Scientist: The target is a DUF2147 domain-containing protein from Rhodospirillales.

Target sequence: MRILLLLALLAFPAAAQQRGLAIYDGSWVGMRTLQCRVGGRLQRERVTMTIRNGEVTVPGLLGDPELIGTVDARGEVRLPQFNTFGRGEGTIRGDHFEGEHMNRSRNCLMNYDLRREPAPARR

Starting nanobody, numbered sequentially like the target: QVQLQESGGGLVQAGGSLRLSCAASGSIFSIRRMGWYRQAPGKQRELVAVIGYSFELYADSVKGRFTISRDNAKNTVYLQMDSLRPEDTAVYYCNAVVREPSWHSYWGQGTQVTVSS

Backbone model:
């Protein structure tokens, strides 16, 4: 009986913490700028980053799978698999997201400049 | 706008050293990173080294031989090239990436490095 109570207690804090992160929910739209090893020319593409209850989703490069990451209460966004610099991350301030990271599979430095779109008008 | 002035290229024997400099002027507080690319005849331009606010990145072919550094007081980036090889022969280009308010890049005109055997 004591082991089952400990497991239940461990589950509550994690679930409650995830529900508290809805404050960043929305569609974050703007530009992703790439500078890849070959050529070094800047390439720009419009992307949508979606945040729902602390889970962050952003399109992969060139048809790669979507990247799924997190945002914490301070607005620090983390994306998986990015890391020559220890920073596959960015920061939200107000309705603006700015991030920088290395995409290791494509050898591209990437910069994000995104803004949260207003919620759709209600009828 | 950013202007880039490269210097330090030339002819050197294999095993020798050169130091390239790239001085930045203009909207220098907009610069987010600087680096060096090179282009050998008949090849695509390729990354050599990049220096950002808190990182340095090197092409595998130059690791251990080349060192990128920055002097913030002079707004100048250096490429120290040691143990030079004939395959390092190329035109070396300075690159700066800025945010104003969009992301842009600027390129120097290039400096020739020739390594003779």
């Amino acid at each position: 009986m004591r082991i089952l109570l400990l497991l239940a207690l461990l589950a509550f804090p994690a679930a409650a913490q995830q529900r508290g992160l809805a404050i960043y929910d929305g569609s974050w739209v703007g530009m992703r700028t790439l500078q890849c090893r070959v050529g070094g020319r800047l390439q720009r593409e419009r992307v949508t980053m979606t945040i729902r209850n602390g889970e962050v989703t952003v399109p992969g490069l060139l048809g790669d799978p979507e990247l799924i990451g997190t945002v914490d209460a301070r607005g620090e966004v983390r994306l998986p698999q990015f890391n020559t610099f220890g920073r596959g991350e960015g920061t939200i301030r107000g309705d603006h997201f700015e991030g920088e990271h290395m995409n290791r599979s494509r050898n591209c430095l990437m910069n994000y400049d995104l803004r949260r779109e207003p919620a759709p008008a209600r009828r | 706008q950013v202007q880039l002035q490269e210097s330090g290229g030339g002819l050197v024997q294999a095993g020798g050293s050169l130091r390239l400099s790239c001085a930045a002027s203009g909207s220098i507080f907009s610069i987010r990173r600087m680096g060096w690319y090179r282009q050998a005849p008949g090849k695509q331009r390729e990354l050599v080294a990049v220096i950002g606010y808190s990182f340095e990145l090197y092409a595998d072919s130059v690791k251990g031989r080349f060192t990128i550094s920055r002097d913030n007081a002079k707004n100048t980036v250096y490429l120290q090239m040691d143990s030079l090889r004939p395959e390092d022969t190329a035109v070396y280009y300075c690159n700066a990436v800025v945010r104003e308010p969009s992301w842009h890049s600027y390129w120097g005109q290039g400096t020739q490095v020739t390594v003779s055997s």

No binder here has been made or tested; all structures and binding effects are predictions.

What does R33N/F55L do in the first round?

Colleague: It is predicted to boost binding and becomes the parent. In CDR1, N33 gives up arginine's salt bridge to target E100 but keeps hydrogen bonds to target Q35 and N111. The pose shifts, and CDR2's L55 trades phenylalanine's contact with target F85 for packing against R87, E100, H101, M102 and L109. Binder residues 53 to 55 now hydrogen-bond to E100. Neither substitution can be credited alone.

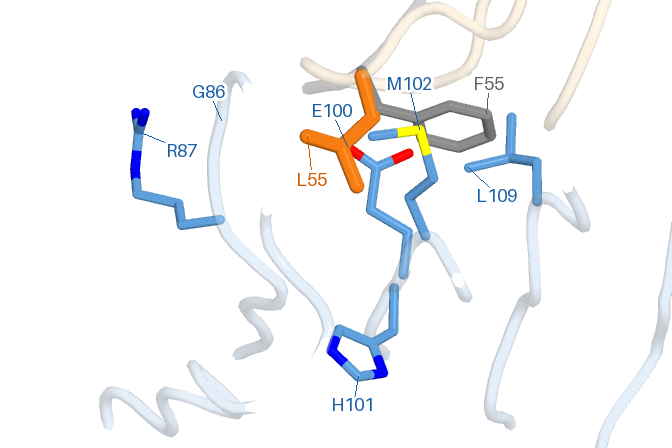
F55L near target R87, E100, H101, M102 and L109, with the old binder overlaid on the new pose (old side chain gray, new orange, target blue). These views use one predicted model apiece and draw its polar contacts as dashes; the text counts only contacts that most of the models share.

Scientist: What about Y53R/N95W?

Colleague: The pair is predicted to diminish binding. R53 keeps its backbone hydrogen bond to target E100 but forms no salt bridge. In CDR3, W95 rests against target Q35 where asparagine made a hydrogen bond, and binder N33 loses its bond to Q35 too. Bulk may disrupt this polar cluster.

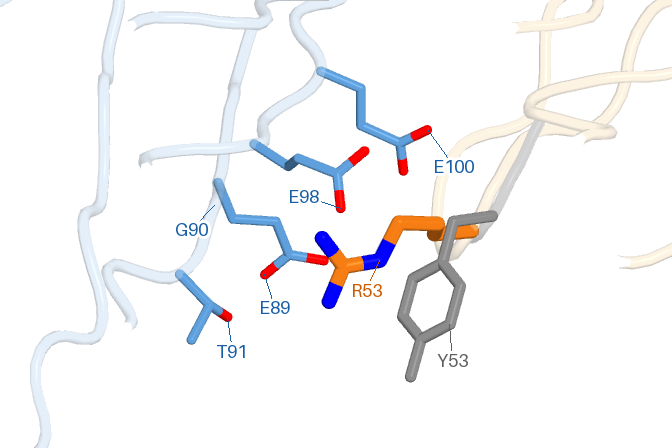
Y53R near target E89, E98 and E100.

Scientist: And R32S/Y53F/S54N?

Colleague: These are also expected to diminish binding. CDR1's S32 cannot replace arginine's salt bridge to target E98. F53 retains its backbone bond, while N54 swaps serine's side-chain bond to target E100 for one to E89. Either loss could matter.

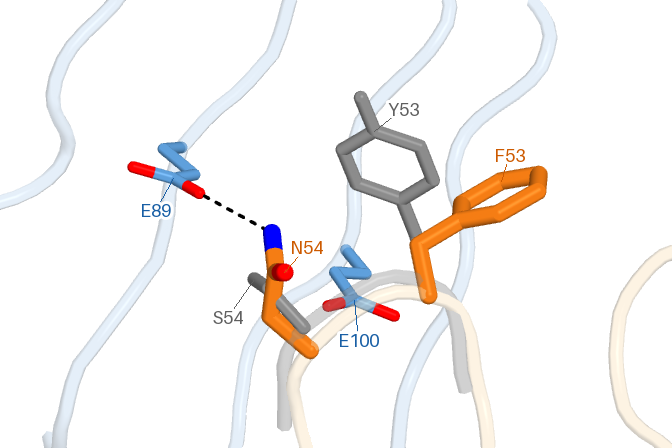
S54N and Y53F with target E89 and E100.

Scientist: How does N33I/V50K fare?

Colleague: It is predicted to diminish binding sharply. I33 packs against target L109 and N111, but its hydrocarbon side chain forfeits the hydrogen bonds to Q35 and N111. CDR2's K50 does bond to Q35, yet puts a charge beside hydrophobic L109, where valine probably fits better.

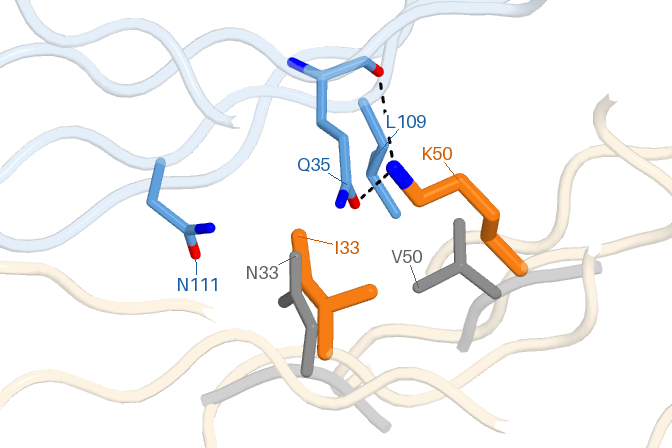
N33I and V50K with target Q35, L109 and N111.

Scientist: Next is V50T/W103I.

Colleague: The prediction is diminished binding. T50 still contacts target L109. CDR3's W103 spans target M31, T33, R44, N111 and D113, hydrogen-bonding to the last; isoleucine keeps only the T33 contact and a backbone bond to R44. Losing the broad ring is the likelier cost.

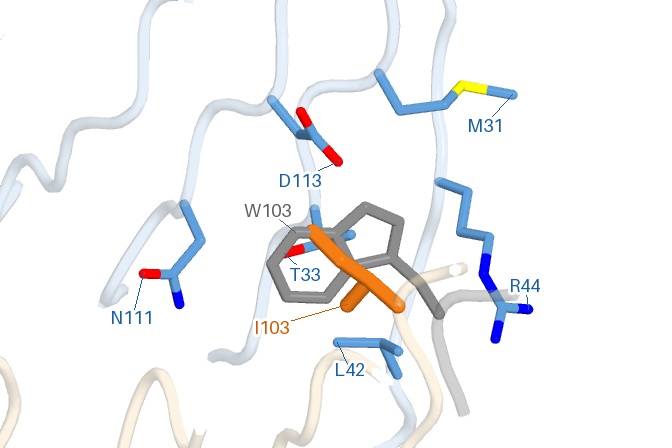
W103I with target M31, T33, R44, N111 and D113.

Scientist: What happens with V50D/Y53F?

Colleague: Modelled binding diminishes greatly. D50 loses valine's packing against target L109, and binder N33 and Y37 both lose hydrogen bonds to target Q35. F53 keeps its backbone bond, so I suspect the carboxylate, which is costly to shield from water.

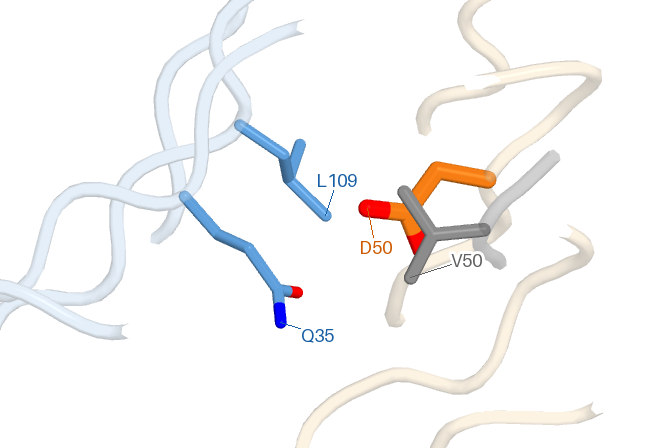
V50D with target Q35 and L109.

Scientist: And S54R/W103E/S105R?

Colleague: Together they are predicted to diminish binding greatly. R54 gains salt bridges to target E76 and E89 but loses serine's side-chain bond to E100. CDR3's R105 reaches target L42 and the G40 backbone. E103, however, abandons nearly all of tryptophan's contacts, which may outweigh those gains.

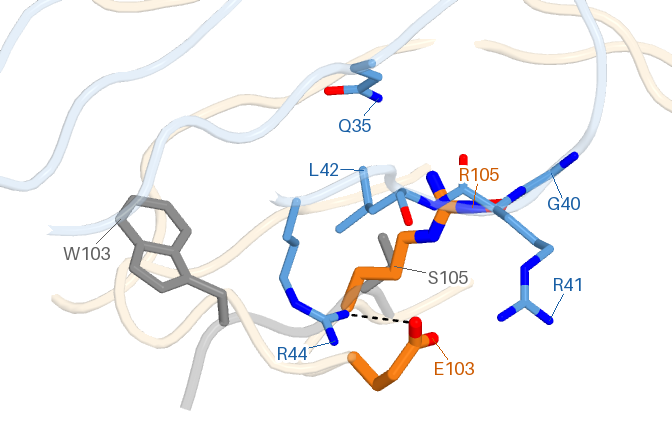
W103E and S105R near target G40, L42 and R44, with the old binder overlaid on the new pose.

Scientist: What does Y53H/E56I do?

Colleague: It is predicted to boost binding, giving a new parent. Local contacts hardly explain why: H53 keeps the backbone bond to target E100, and I56 only grazes target M102, as glutamate did. Removing a negative charge near the target's glutamates might help. Framework Y37 and R45 also gain hydrogen bonds to the target backbone at C36 and G39.

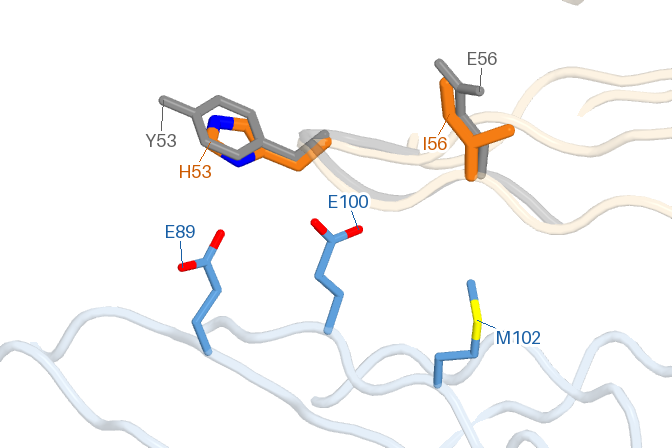
Y53H and E56I with target E89, E100 and M102.

Scientist: On that parent, what about L57I/H104D/S105M?

Colleague: Predicted binding gets a boost, and all three carry forward. CDR2's I57 keeps leucine's contacts with target M102, N107 and C108 and adds L109. Serine hardly reached the target, whereas the long, flexible M105 lies against its Q35, R41 and L42. D104, like histidine, only brushes target L42, so added packing from the other two is the plausible gain.

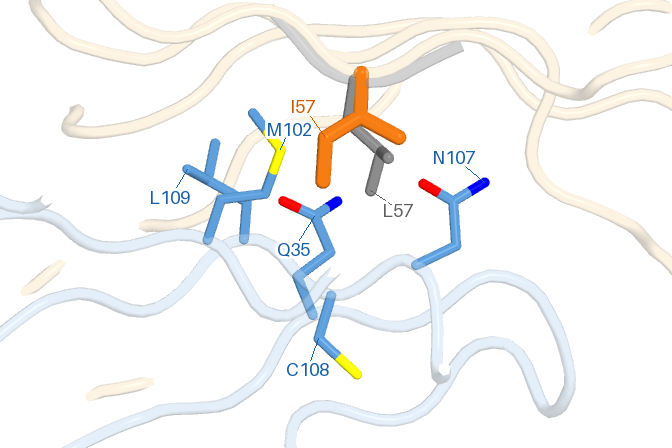
L57I with target M102, N107, C108 and L109.

Scientist: Then G52A/N95K?

Colleague: That is predicted to diminish binding severely, and no reliable pose emerges to explain it. In the parent, CDR2's G52 lies near target E100 and L109, and N95 bonds to target Q35. A methyl group might crowd the first site, or lysine overrun the second.

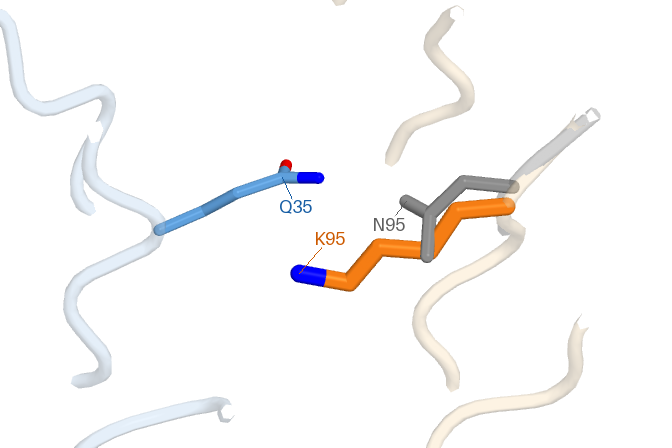
N95K beside target Q35, with the variant overlaid on the parent's pose.

Scientist: How about N33T/N95Y?

Colleague: Expected binding is much diminished. Binder T33 loses asparagine's hydrogen bonds to target Q35 and N111, perhaps for lack of reach. Y95 still bonds to Q35, so that bond alone does not suffice. Binder R32 also loses its salt bridge to target E98.

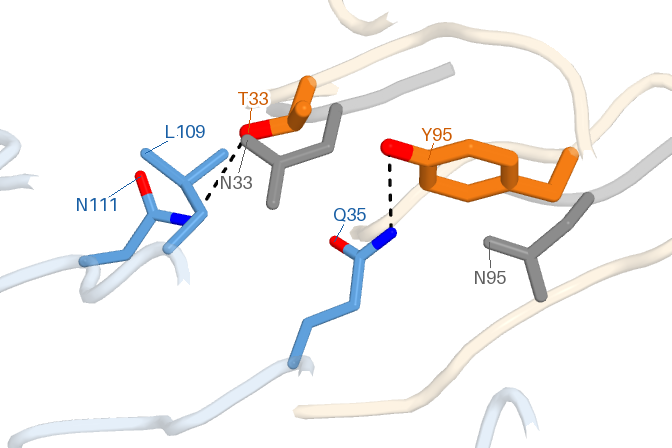
N33T and N95Y with target Q35, L109 and N111.

Scientist: And N33M/V97W?

Colleague: They are predicted to diminish binding substantially. M33 replaces the hydrogen bonds with packing against target E100 and L109. In CDR3, W97 spreads well beyond valine's contacts with target Q35 and L42, but the pose shifts, and framework Y37 and L47 lose their bonds to the target backbone. The larger ring may displace the binder.

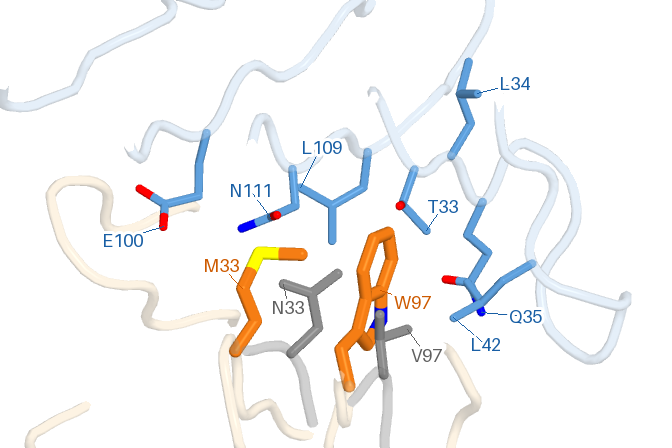
V97W and N33M with target T33, Q35, L42, E100, L109 and N111.

Scientist: What comes of Y58F/N95L?

Colleague: Again, computed binding diminishes sharply. CDR2's F58 loses tyrosine's backbone bond to target N107, presumably indirectly, since only a hydroxyl is removed. Leucine is about asparagine's size but cannot hydrogen-bond to target Q35, and binder Y37 lets go of Q35 as well. Polarity seems to matter at 95.

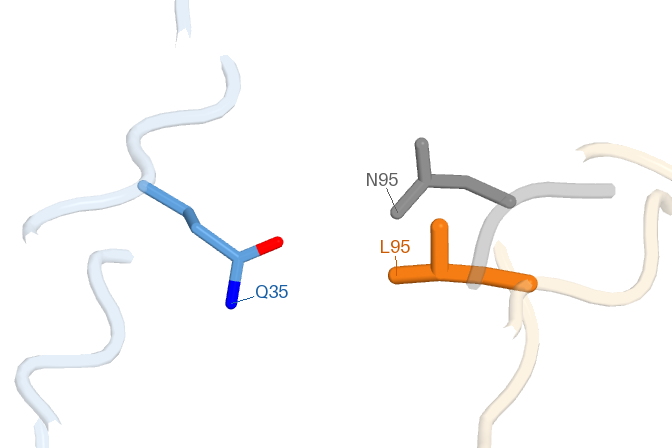
N95L with target Q35.

Scientist: What about G52Y/H53Y/M105R?

Colleague: The trio is predicted to diminish binding severely, with no trustworthy pose to interpret. Y53 was accommodated in earlier parents, so suspicion falls on replacing tiny G52 with a ring, or on putting a positive charge where M105 meets target R41 and L42.

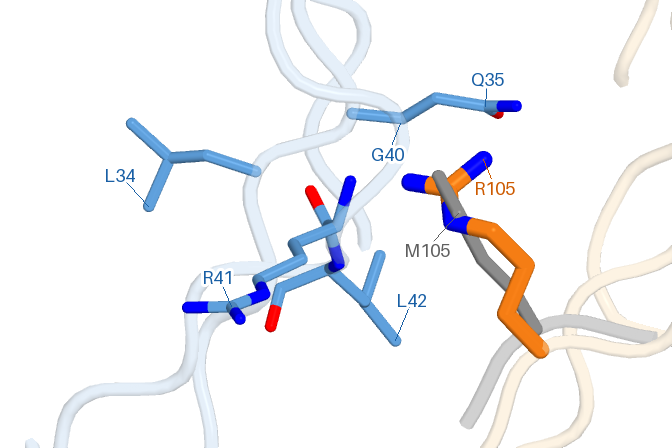
M105R near target Q35, R41 and L42, with the variant overlaid on the parent's pose.

Scientist: And L55Q/V97D?

Colleague: A large loss: predicted binding diminishes. Q55 gains a bond to the target's R87 backbone but loses leucine's backbone bond to E100 and contact with H101. D97 withdraws from target Q35 and L42, and binder N95 loses its Q35 bond. Both sites appear to prefer nonpolar side chains.

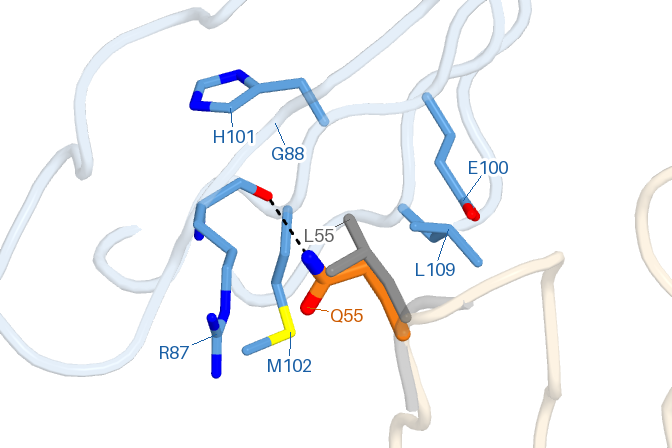
L55Q with target R87, E100, H101, M102 and L109.

Scientist: How does R32N/S54G do?

Colleague: It is expected to diminish binding considerably. N32 bonds to target N111 in place of the salt bridge to E98. G54 keeps the backbone bond to target E100 but has no hydroxyl for E89 and E100. The binder thus loses side-chain partners for the target's acidic patch, a likely cause.

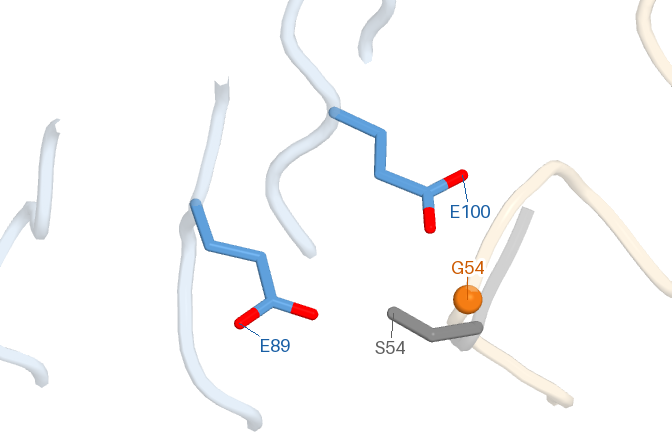
S54G with target E89 and E100.

Scientist: And G52S/L55N?

Colleague: These are predicted to diminish binding greatly. Both new side chains hydrogen-bond to target E100, but binder S54 loses its side-chain bonds to E89 and E100. N55 also covers less than leucine, keeping packing only with target M102 and L109. The new bonds seem to displace a better arrangement.

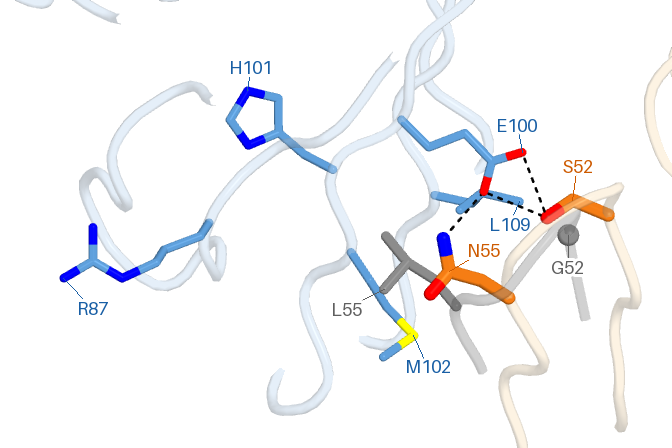
L55N and G52S with target R87, E100, H101, M102 and L109.

Scientist: Which design is best overall?

Colleague: The one carrying R33N/Y53H/F55L/E56I/L57I/H104D/S105M. It is predicted to bind far better than the start, with a confidently modelled interface.

Final sequence: QVQLQESGGGLVQAGGSLRLSCAASGSIFSIRNMGWYRQAPGKQRELVAVIGHSLIIYADSVKGRFTISRDNAKNTVYLQMDSLRPEDTAVYYCNAVVREPSWDMYWGQGTQVTVSS

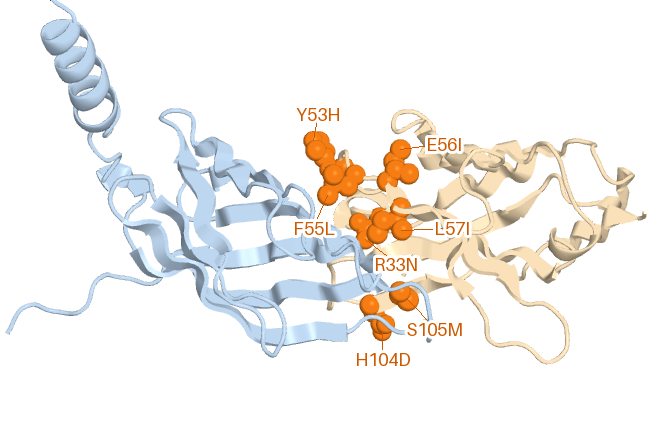
The final complex, with the target pale blue, the binder pale orange and side chains that differ from the start as orange spheres.

Scientist: So what does this target want from a binder?

Colleague: Substitutions came in groups, so individual preferences are inferences. The predictions favor hydrogen bonds to target Q35 from binder N33, Y37 and N95, with compact amides at 33 and 95. For the target's acidic patch, they favor binder R32 pairing with E98, the S54 hydroxyl meeting E89 and E100, and CDR2 backbone bonds to E100. Binder R99 pairs with target D113, and L47 bonds to the target's R37 backbone.

Around these, they favor nonpolar packing: binder L55 and I57 on target M102 and L109, V97 and M105 on target Q35 and L42, and the broad W103 ring across target M31, T33 and N111. They disfavor any side chain at binder position 52, polar or charged replacements at 50, 55 and 97, bulky rings at 95 and 97, and shrinking W103. Extra contacts seldom seem to repay the loss of this polar network.